Engineer: The surface this nanobody covers is mostly loops, with a little helix and strand, on a Single Cache domain-containing protein.

The target sequence is MNGKALFTNILLLGGLFCSASSAFSQSSPPTSEVAKQTEALVDKAAALIDSKGQEAFSAFRVKGSEWFHGDTYLFVYDLKANVLLNPAFPAREGTNVSGQKDTNGKLLHDVMIQTAETKGSGWVDYMFLRPGQTEPSHKWTYVKAVKINGTPGLVGSGFYSE

The starting nanobody is QVQLQESGGGLVQAGGSLRLSCAASGFTVSDYMMGWYRQAPGKEREFVAWIYRSGKTSYADSVKGRFTISRDNAKNTVYLQMNSLKPEDTAVYYCARLLARDGFMDFYWGQGTQVTVSS

Predicted complex (target, then binder):
């Protein structure tokens, strides 16, 4: 059984907000070189996906490349929450992650999809495993909307702040 | 065999306190991230507290400042001290051991212990 936890202030307000803009302030990480590098990486990956579609994915899987090293990796979802790419956690590819919560109850994947759909891009924070670790750490992820051979999706990457 | 046995639940008046215990067997609690979840009737099971292998703790916002997770490694037991209890805290409380692998986070659960807070 996957762990499920509750956001105290996200789902209760869903019926009152007709637009994609949140009534609450959006979180972003503090300005830092790693945050700038993460945005740049995701922007570059998004442009490659928009131009090559799924053919871009093979580059993102190359260990030791700019796309995949240490705790840095890209992931791609379609807007139905299917995982299309995750080279750091390849067993997740082909699964649907809608409704899944982090260890603190955040609906991390659904928030990412909402961010891509409503804002085109943005930051999301949550608890997630580092590659090779067994306890979650706090992670900041930048997501950006893409078209994957014409199909809407998102690409994301992040950095761990713990 | 891995087992988690919760105890210490019961009926308590609002403003009261309870201490829940989770006795573990088949593994050493200090080797794992251990926690407490709760489930009220008709609701999904929700996070309450974690204690990491390092001893670092984290809490759901709704219990922060009122509940304290701890462990006693000599007794192989995890505790949840619950103070200033509210009727909204009424639930079955479950001890949990994190099972994390391959990007999935899953849990080994205990049997649960009922906590009922009267107004």
């Amino acid at each position: 059984m996957n762990g499920k936890a509750l956001f105290t202030n996200i789902l209760l307000l869903g019926g009152l907000f007709c637009s994609a803009s949140s009534a609450f302030s959006q979180s972003s990480p503090p300005t830092s070189e790693v945050a700038k590098q993460t945005e740049a990486l995701v922007d570059k990956a998004a442009a490659l996906i928009d131009s090559k579609g799924q053919e871009a994915f093979s580059a993102f899987r190359v260990k030791g490349s700019e796309w995949f090293h240490g705790d840095t990796y890209l992931f791609v979802y379609d807007l139905k929450a299917n995982v299309l790419l995750n080279p750091a956690f390849p067993a997740r590819e082909g699964t649907n992650v809608s409704g899944q919560k982090d260890t603190n109850g955040k609906l991390l994947h659904d928030v990412m999809i909402q961010t891509a759909e409503t804002k085109g891009s943005g930051w999301v924070d949550y608890m997630f495993l580092r590659p090779g670790q067994t306890e979650p750490s706090h992670k900041w992820t930048y997501v950006k909307a893409v078209k994957i051979n014409g199909t809407p999706g998102l690409v994301g990457s992040g950095f761990y702040s713990e | 065999q891995v087992q988690l046995q919760e105890s210490g639940g019961g009926l308590v008046q609002a403003g009261g306190s309870l201490r829940l215990s989770c006795a573990a067997s088949g593994f050493t609690v200090s080797d794992y991230m251990m926690g407490w979840y709760r489930q009220a009737p008709g609701k999904e099971r929700e996070f309450v507290a974690w204690i990491y292998r390092s001893g670092k703790t984290s809490y759901a916002d709704s219990v922060k400042g009122r509940f304290t997770i701890s462990r006693d490694n000599a007794k192989n037991t995890v505790y949840l001290q619950m103070n200033s209890l509210k009727p909204e805290d009424t639930a079955v409380y479950y001890c949990a051991r994190l099972l994390a692998r391959d990007g999935f986070m899953d849990f080994y659960w205990g049997q649960g212990t009922q906590v009922t807070v009267s107004s």

Numbering runs sequentially along each chain, with no antibody scheme. How do the two meet?

Analyst: The binder's CDR1 and CDR2 gather around target residues T134, E135 and P136, with CDR2 also reaching T103 and E162. CDR3 extends across the target's L129 to the helical A91 and R92, and the framework meets its K101 and N104. Every verdict on binding comes from a computed assessment of a predicted structure, with nothing measured.

Engineer: What does M105->D in CDR3 do in the first round?

Analyst: It is expected to reduce affinity sharply. The methionine rests against the target's L129 and P136, whereas the aspartate variant cannot be placed reliably. A short, charged side chain probably suits that nonpolar patch poorly. The start remains the working design.

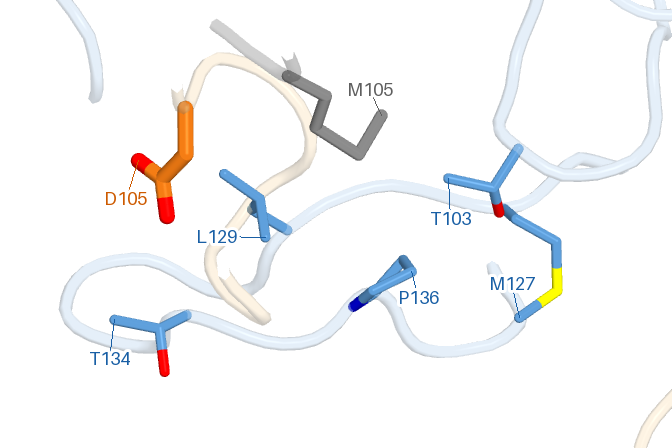
M105->D laid onto the earlier pose, with the old side chain gray, the new one orange and target residues, including L129 and P136, blue. The close-ups each come from a single predicted structure, whose polar contacts are dashed; the text counts only contacts that most of the models share.

Engineer: And F104->D, next door?

Analyst: A large reduction in affinity is expected here too. The phenylalanine lies against target A91 and R92, and with aspartate no dependable binding arrangement emerges. An acid could in principle pair with arginine, but the ring's broad surface seems more useful. F104 stays.

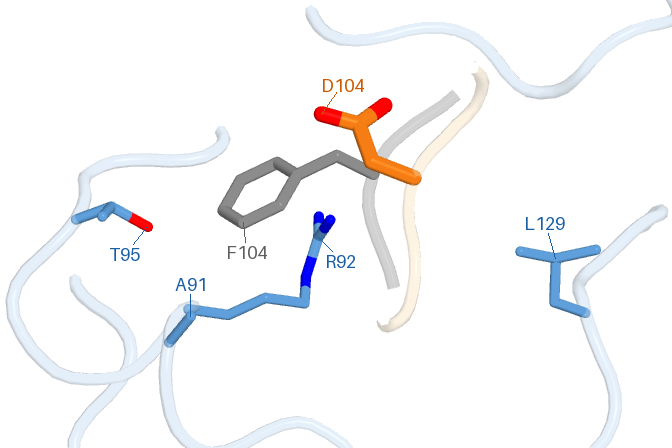
F104->D beside target A91, R92, T95 and L129.

Engineer: How about D31->T/Y52->K, in CDR1 and CDR2?

Analyst: That pair is expected to enhance affinity, and both changes enter the working design. Position 31 has no lasting target contact either way. Lysine at 52 keeps the tyrosine's packing against target E135 and adds a hydrogen bond to the P136 backbone, and its charge may suit the acidic neighborhood.

The binder also shifts. Its W50 trades a hydrogen bond to the target's T103 backbone for one to N104 and settles against M127. Binder L98 meets target T103, while binder M105 leaves target L129. This round alone cannot divide the credit.

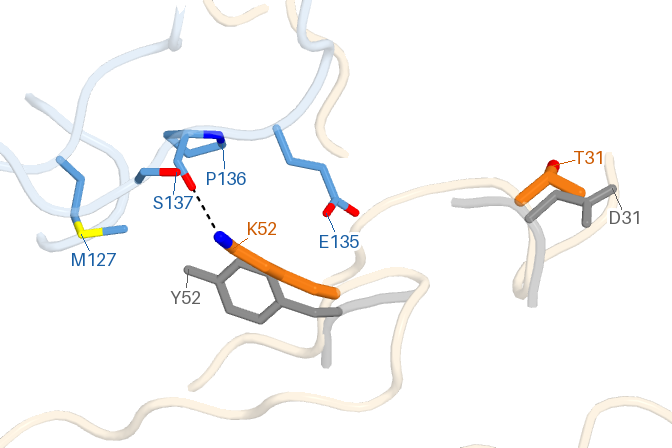
D31->T/Y52->K with target M127, E135, P136 and S137.

Engineer: What comes of V29->I/M33->S in CDR1?

Analyst: Affinity is expected to be greatly reduced, so neither is kept. Position 29 makes no persistent contact before or after. Binder M33 spans target T103, E135 and P136, but serine reaches only E135, albeit with a hydrogen bond. Binder R53 also loses its hydrogen bond to target T134. Lost packing is a plausible cause, though an effect of I29 on the loop cannot be excluded.

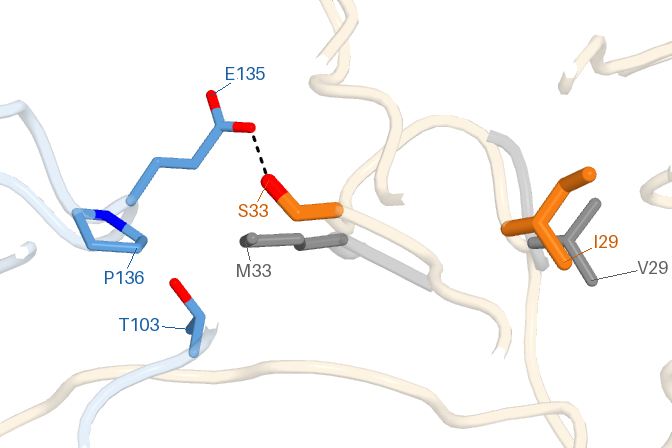
V29->I/M33->S with target T103, E135 and P136.

Engineer: Where does R53->K/S58->D in CDR2 lead?

Analyst: It is expected to enhance affinity, and the working design takes both. Lysine at 53 preserves the hydrogen bond to target T134, along with the backbone hydrogen bond and packing with E135, but gives up the E135 salt bridge. Aspartate at 58 hydrogen-bonds to target N104, where serine had no regular partner. Binder W50 stops packing against target T103. The new bond may outweigh these losses, but the two changes are not separated here.

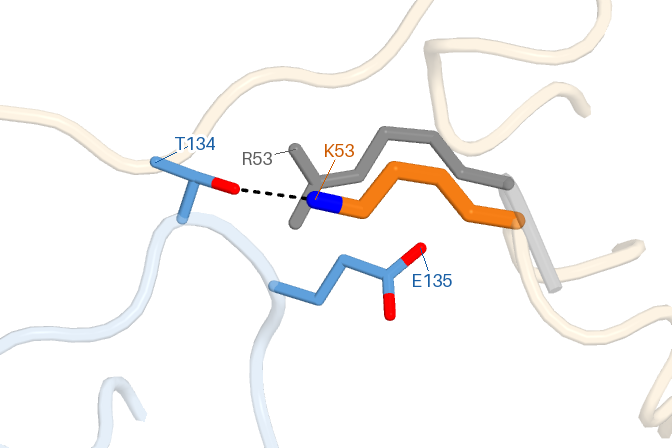
R53->K beside target T134 and E135.

Engineer: Back in CDR3, what about G103->K/F104->L?

Analyst: The pair is expected to reduce affinity substantially and is dropped. The glycine's backbone hydrogen-bonds to target R92, which the lysine only grazes. Leucine at 104 sits against target F128 instead of A91 and R92. The loop appears to lose its hold on the helix, and either change could be responsible.

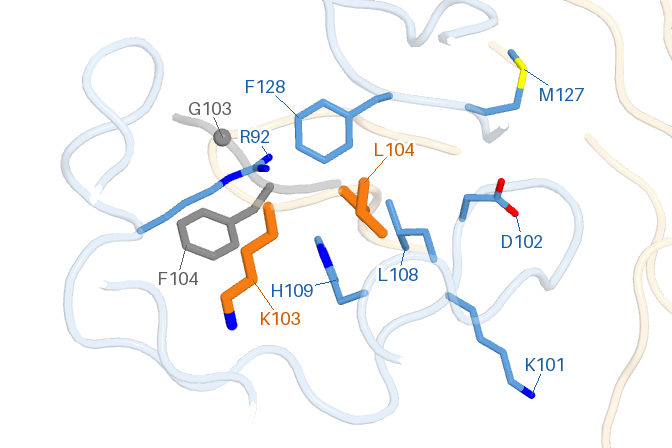
G103->K/F104->L amid target residues including R92, M127 and F128.

Engineer: And R101->G in the same loop?

Analyst: Expect a steep reduction in affinity, so the binder keeps R101. The contacts do not explain it: the arginine has no consistent target partner, and glycine merely brushes target L129. Glycine might make CDR3 too flexible, but that is conjecture.

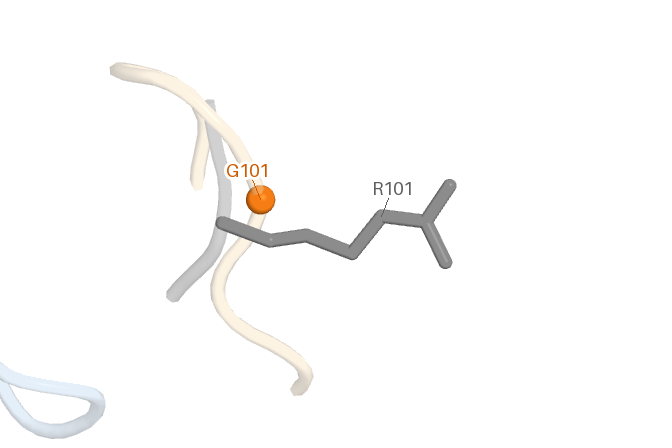
R101->G, with no target residue close enough to be drawn.

Engineer: How does A100->Y in CDR3 fare?

Analyst: It is expected to leave affinity about the same, and alanine stays. The alanine touches target L129, T134 and E135 and shares a backbone-to-backbone hydrogen bond with T134. Tyrosine lies against L129 and P136 instead, while binder M105 loses its own contact with P136. The ring seems to exchange contacts without a net gain.

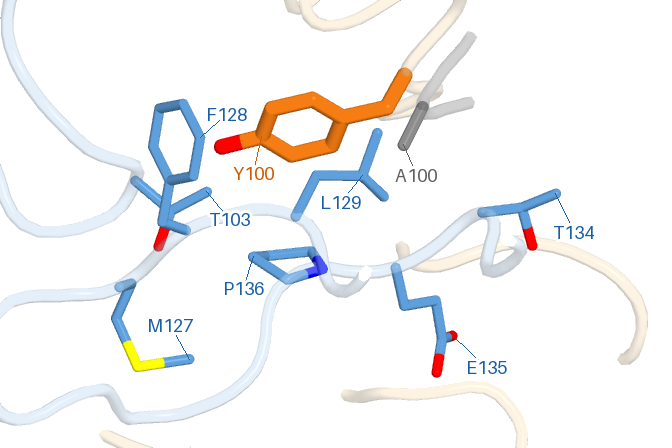
A100->Y with target residues including L129, T134, E135 and P136.

Engineer: What happens with K52->T/G103->A, across CDR2 and CDR3?

Analyst: Together they are expected to reduce affinity severely, and neither carries forward. In the working design, K52 lies against target E135, hydrogen-bonds to the P136 backbone and now also forms a salt bridge with E162. Binder G103 bonds to target R92. The variant has no trustworthy placement. Threonine may be too short, or alanine may distort the loop, or both.

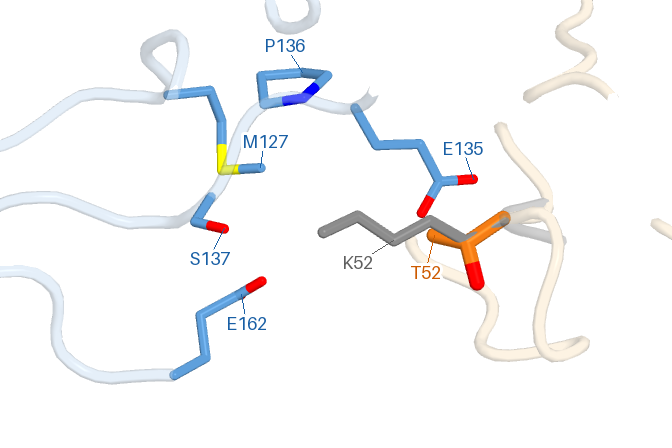
K52->T laid onto the earlier pose, near target E135, P136 and E162.

Engineer: Suppose the only change is K52->Y, restoring the starting residue?

Analyst: That is expected to reduce affinity by a wide margin, so lysine stays. Its contacts with target E135, P136 and E162 give way to an uncertain pose. Tyrosine is accommodated in the starting design, but with T31, K53 and D58 present, the binder appears to depend on lysine's charged tip.

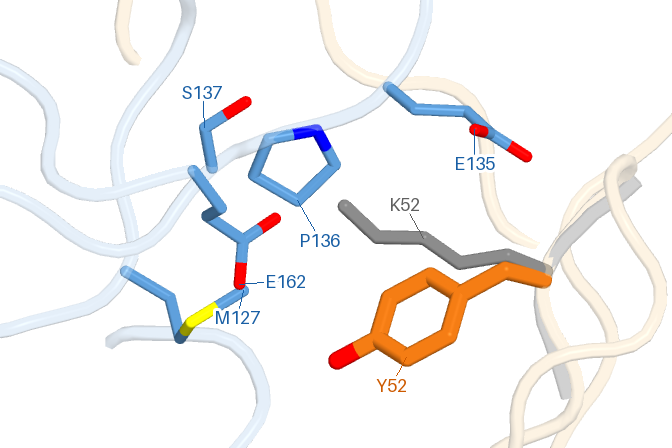
K52->Y laid onto the earlier pose, near target M127, E135, P136 and E162.

Engineer: And K52->R?

Analyst: Again, affinity is expected to be much reduced, and the change is discarded. Arginine keeps the charge, yet no convincing complex is predicted. Charge alone therefore seems insufficient. Lysine's compact amino group may fit between the target's P136 backbone and E162 in a way that arginine's broad, flat end cannot.

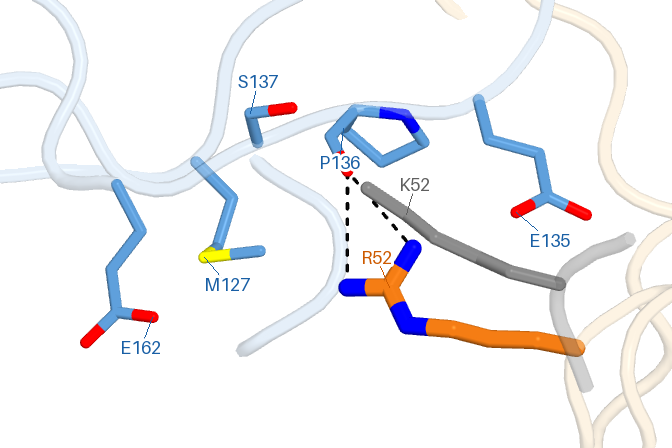
K52->R with target M127, E135, P136, S137 and E162.

Engineer: What does the round with M33->S/D58->S, in CDR1 and CDR2, show?

Analyst: A large expected reduction in affinity, leaving the working design as it is. Serine at 33 again bonds to and touches target E135 while giving up T103 and P136. Serine at 58 loses the hydrogen bond to target N104. Binder W50 loses its N104 bond too, although it gains packing against P136. Both changes plausibly contribute, in unknown shares.

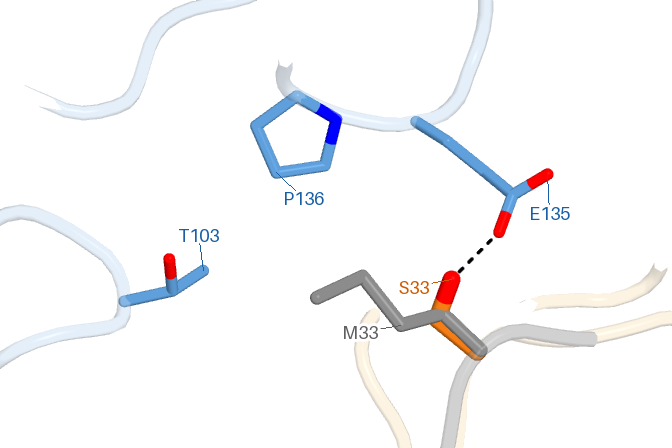
M33->S beside target T103, E135 and P136.

Engineer: How about A100->V in CDR3?

Analyst: Valine is expected to enhance affinity and joins the working design. It keeps the packing against target L129 and T134, without alanine's E135 contact or backbone bond to T134. Target T103 regains contact with binder W50 and loses it with binder L98. These exchanges do not clearly explain the gain. A small branched side chain may fill the space more snugly than alanine, without displacing binder M105 as tyrosine seems to.

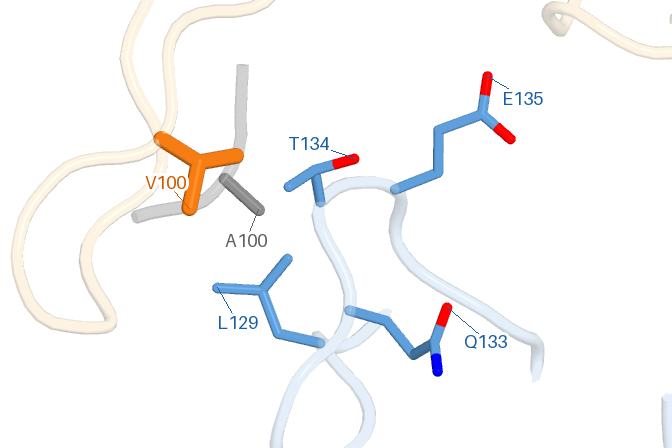
A100->V with target L129, Q133, T134 and E135.

Engineer: What follows from W50->Y in CDR2?

Analyst: It is expected to reduce affinity heavily, so tryptophan is retained. W50 presses against target T103 and M127 and hydrogen-bonds to N104, while tyrosine only skims N104 and M127. The bond from binder D58 to N104 disappears too, suggesting that the larger ring helps position its neighbors.

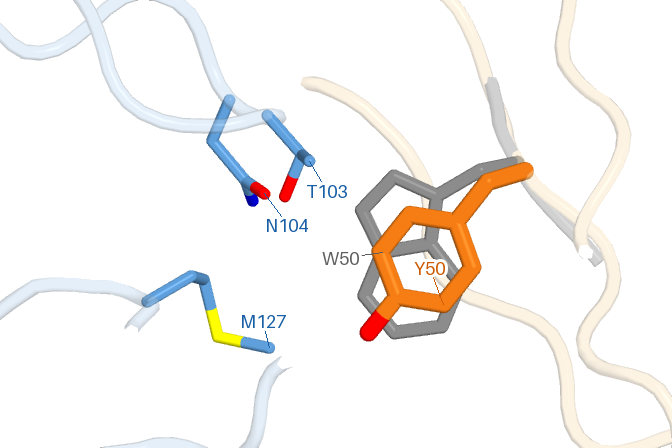
W50->Y beside target T103, N104 and M127.

Engineer: And G103->I in CDR3?

Analyst: The expectation is greatly reduced affinity, and glycine remains. Its backbone bonds to target R92, whereas the isoleucine variant finds no reliable position on the target. A bulky, branched residue probably crowds the site or resists a backbone shape that glycine adopts easily.

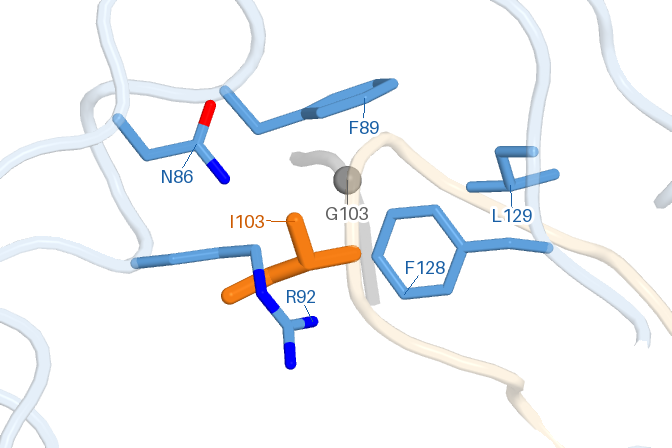
G103->I laid onto the earlier pose, near target F89, R92, F128 and L129.

Engineer: What about M33->Q in CDR1?

Analyst: Glutamine is expected to reduce affinity markedly and is not adopted. Methionine bridges target T103, E135 and P136, and the variant's placement is unresolved. Since glutamine is similar in length but polar, the position seems to need nonpolar character as well as reach, which also fits the serine rounds.

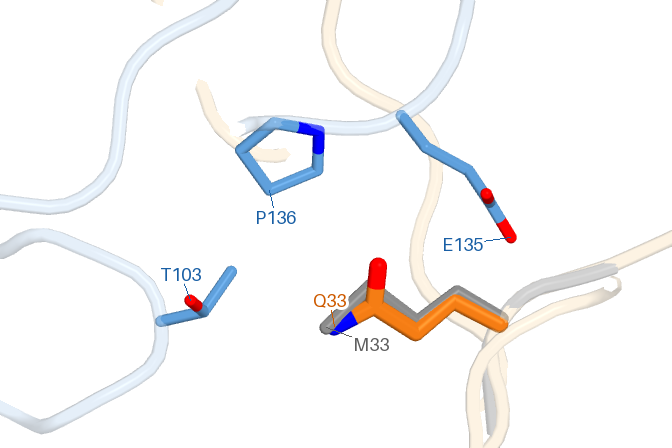
M33->Q laid onto the earlier pose, near target T103, E135 and P136.

Engineer: Which design comes out best overall?

Analyst: The one carrying D31->T/Y52->K/R53->K/S58->D/A100->V. Together these changes are expected to enhance affinity greatly over the start, and the interface is predicted with confidence.

Its sequence is QVQLQESGGGLVQAGGSLRLSCAASGFTVSTYMMGWYRQAPGKEREFVAWIKKSGKTDYADSVKGRFTISRDNAKNTVYLQMNSLKPEDTAVYYCARLLVRDGFMDFYWGQGTQVTVSS

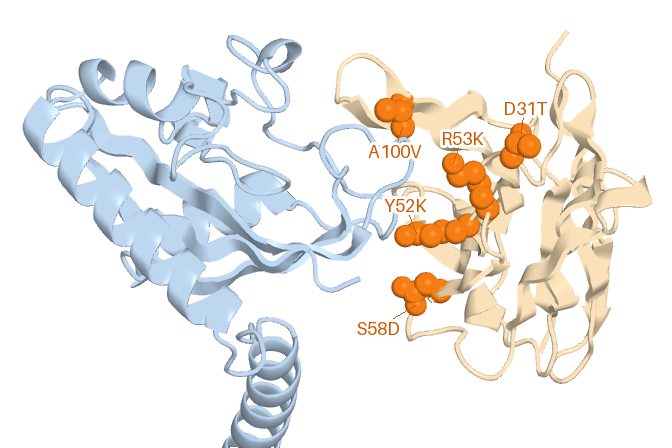
The whole final complex, with the target pale blue, the binder pale orange and side chains that differ from the start as orange spheres.

Engineer: So what does this target want from a binder?

Analyst: The predictions favor nonpolar packing flanked by well-placed polar groups. For the packing, they favor methionine at binder position 33 against target T103, E135 and P136, tryptophan at 50 against T103 and M127, valine at 100 against L129 and T134, and methionine at 105 against L129 and P136. At the target's R92, they prefer glycine at binder position 103 and phenylalanine at 104.

Among the polar groups, they single out lysine at binder position 52, reaching the target's P136 backbone and E162. Binder K53, bonding to T134 and E135, and D58, bonding to N104, are favored as a pair. Modelled salt bridges from binder E44 to target K101 and from binder K56 to target E162 add to the interface, though no round tests them.

The predictions argue against acids at binder positions 104 and 105, polar residues at 33, a smaller ring at 50, bulk at 103 and even arginine in place of K52. They also disfavor glycine at 101, so a binder residue without a lasting target contact is not necessarily free to change.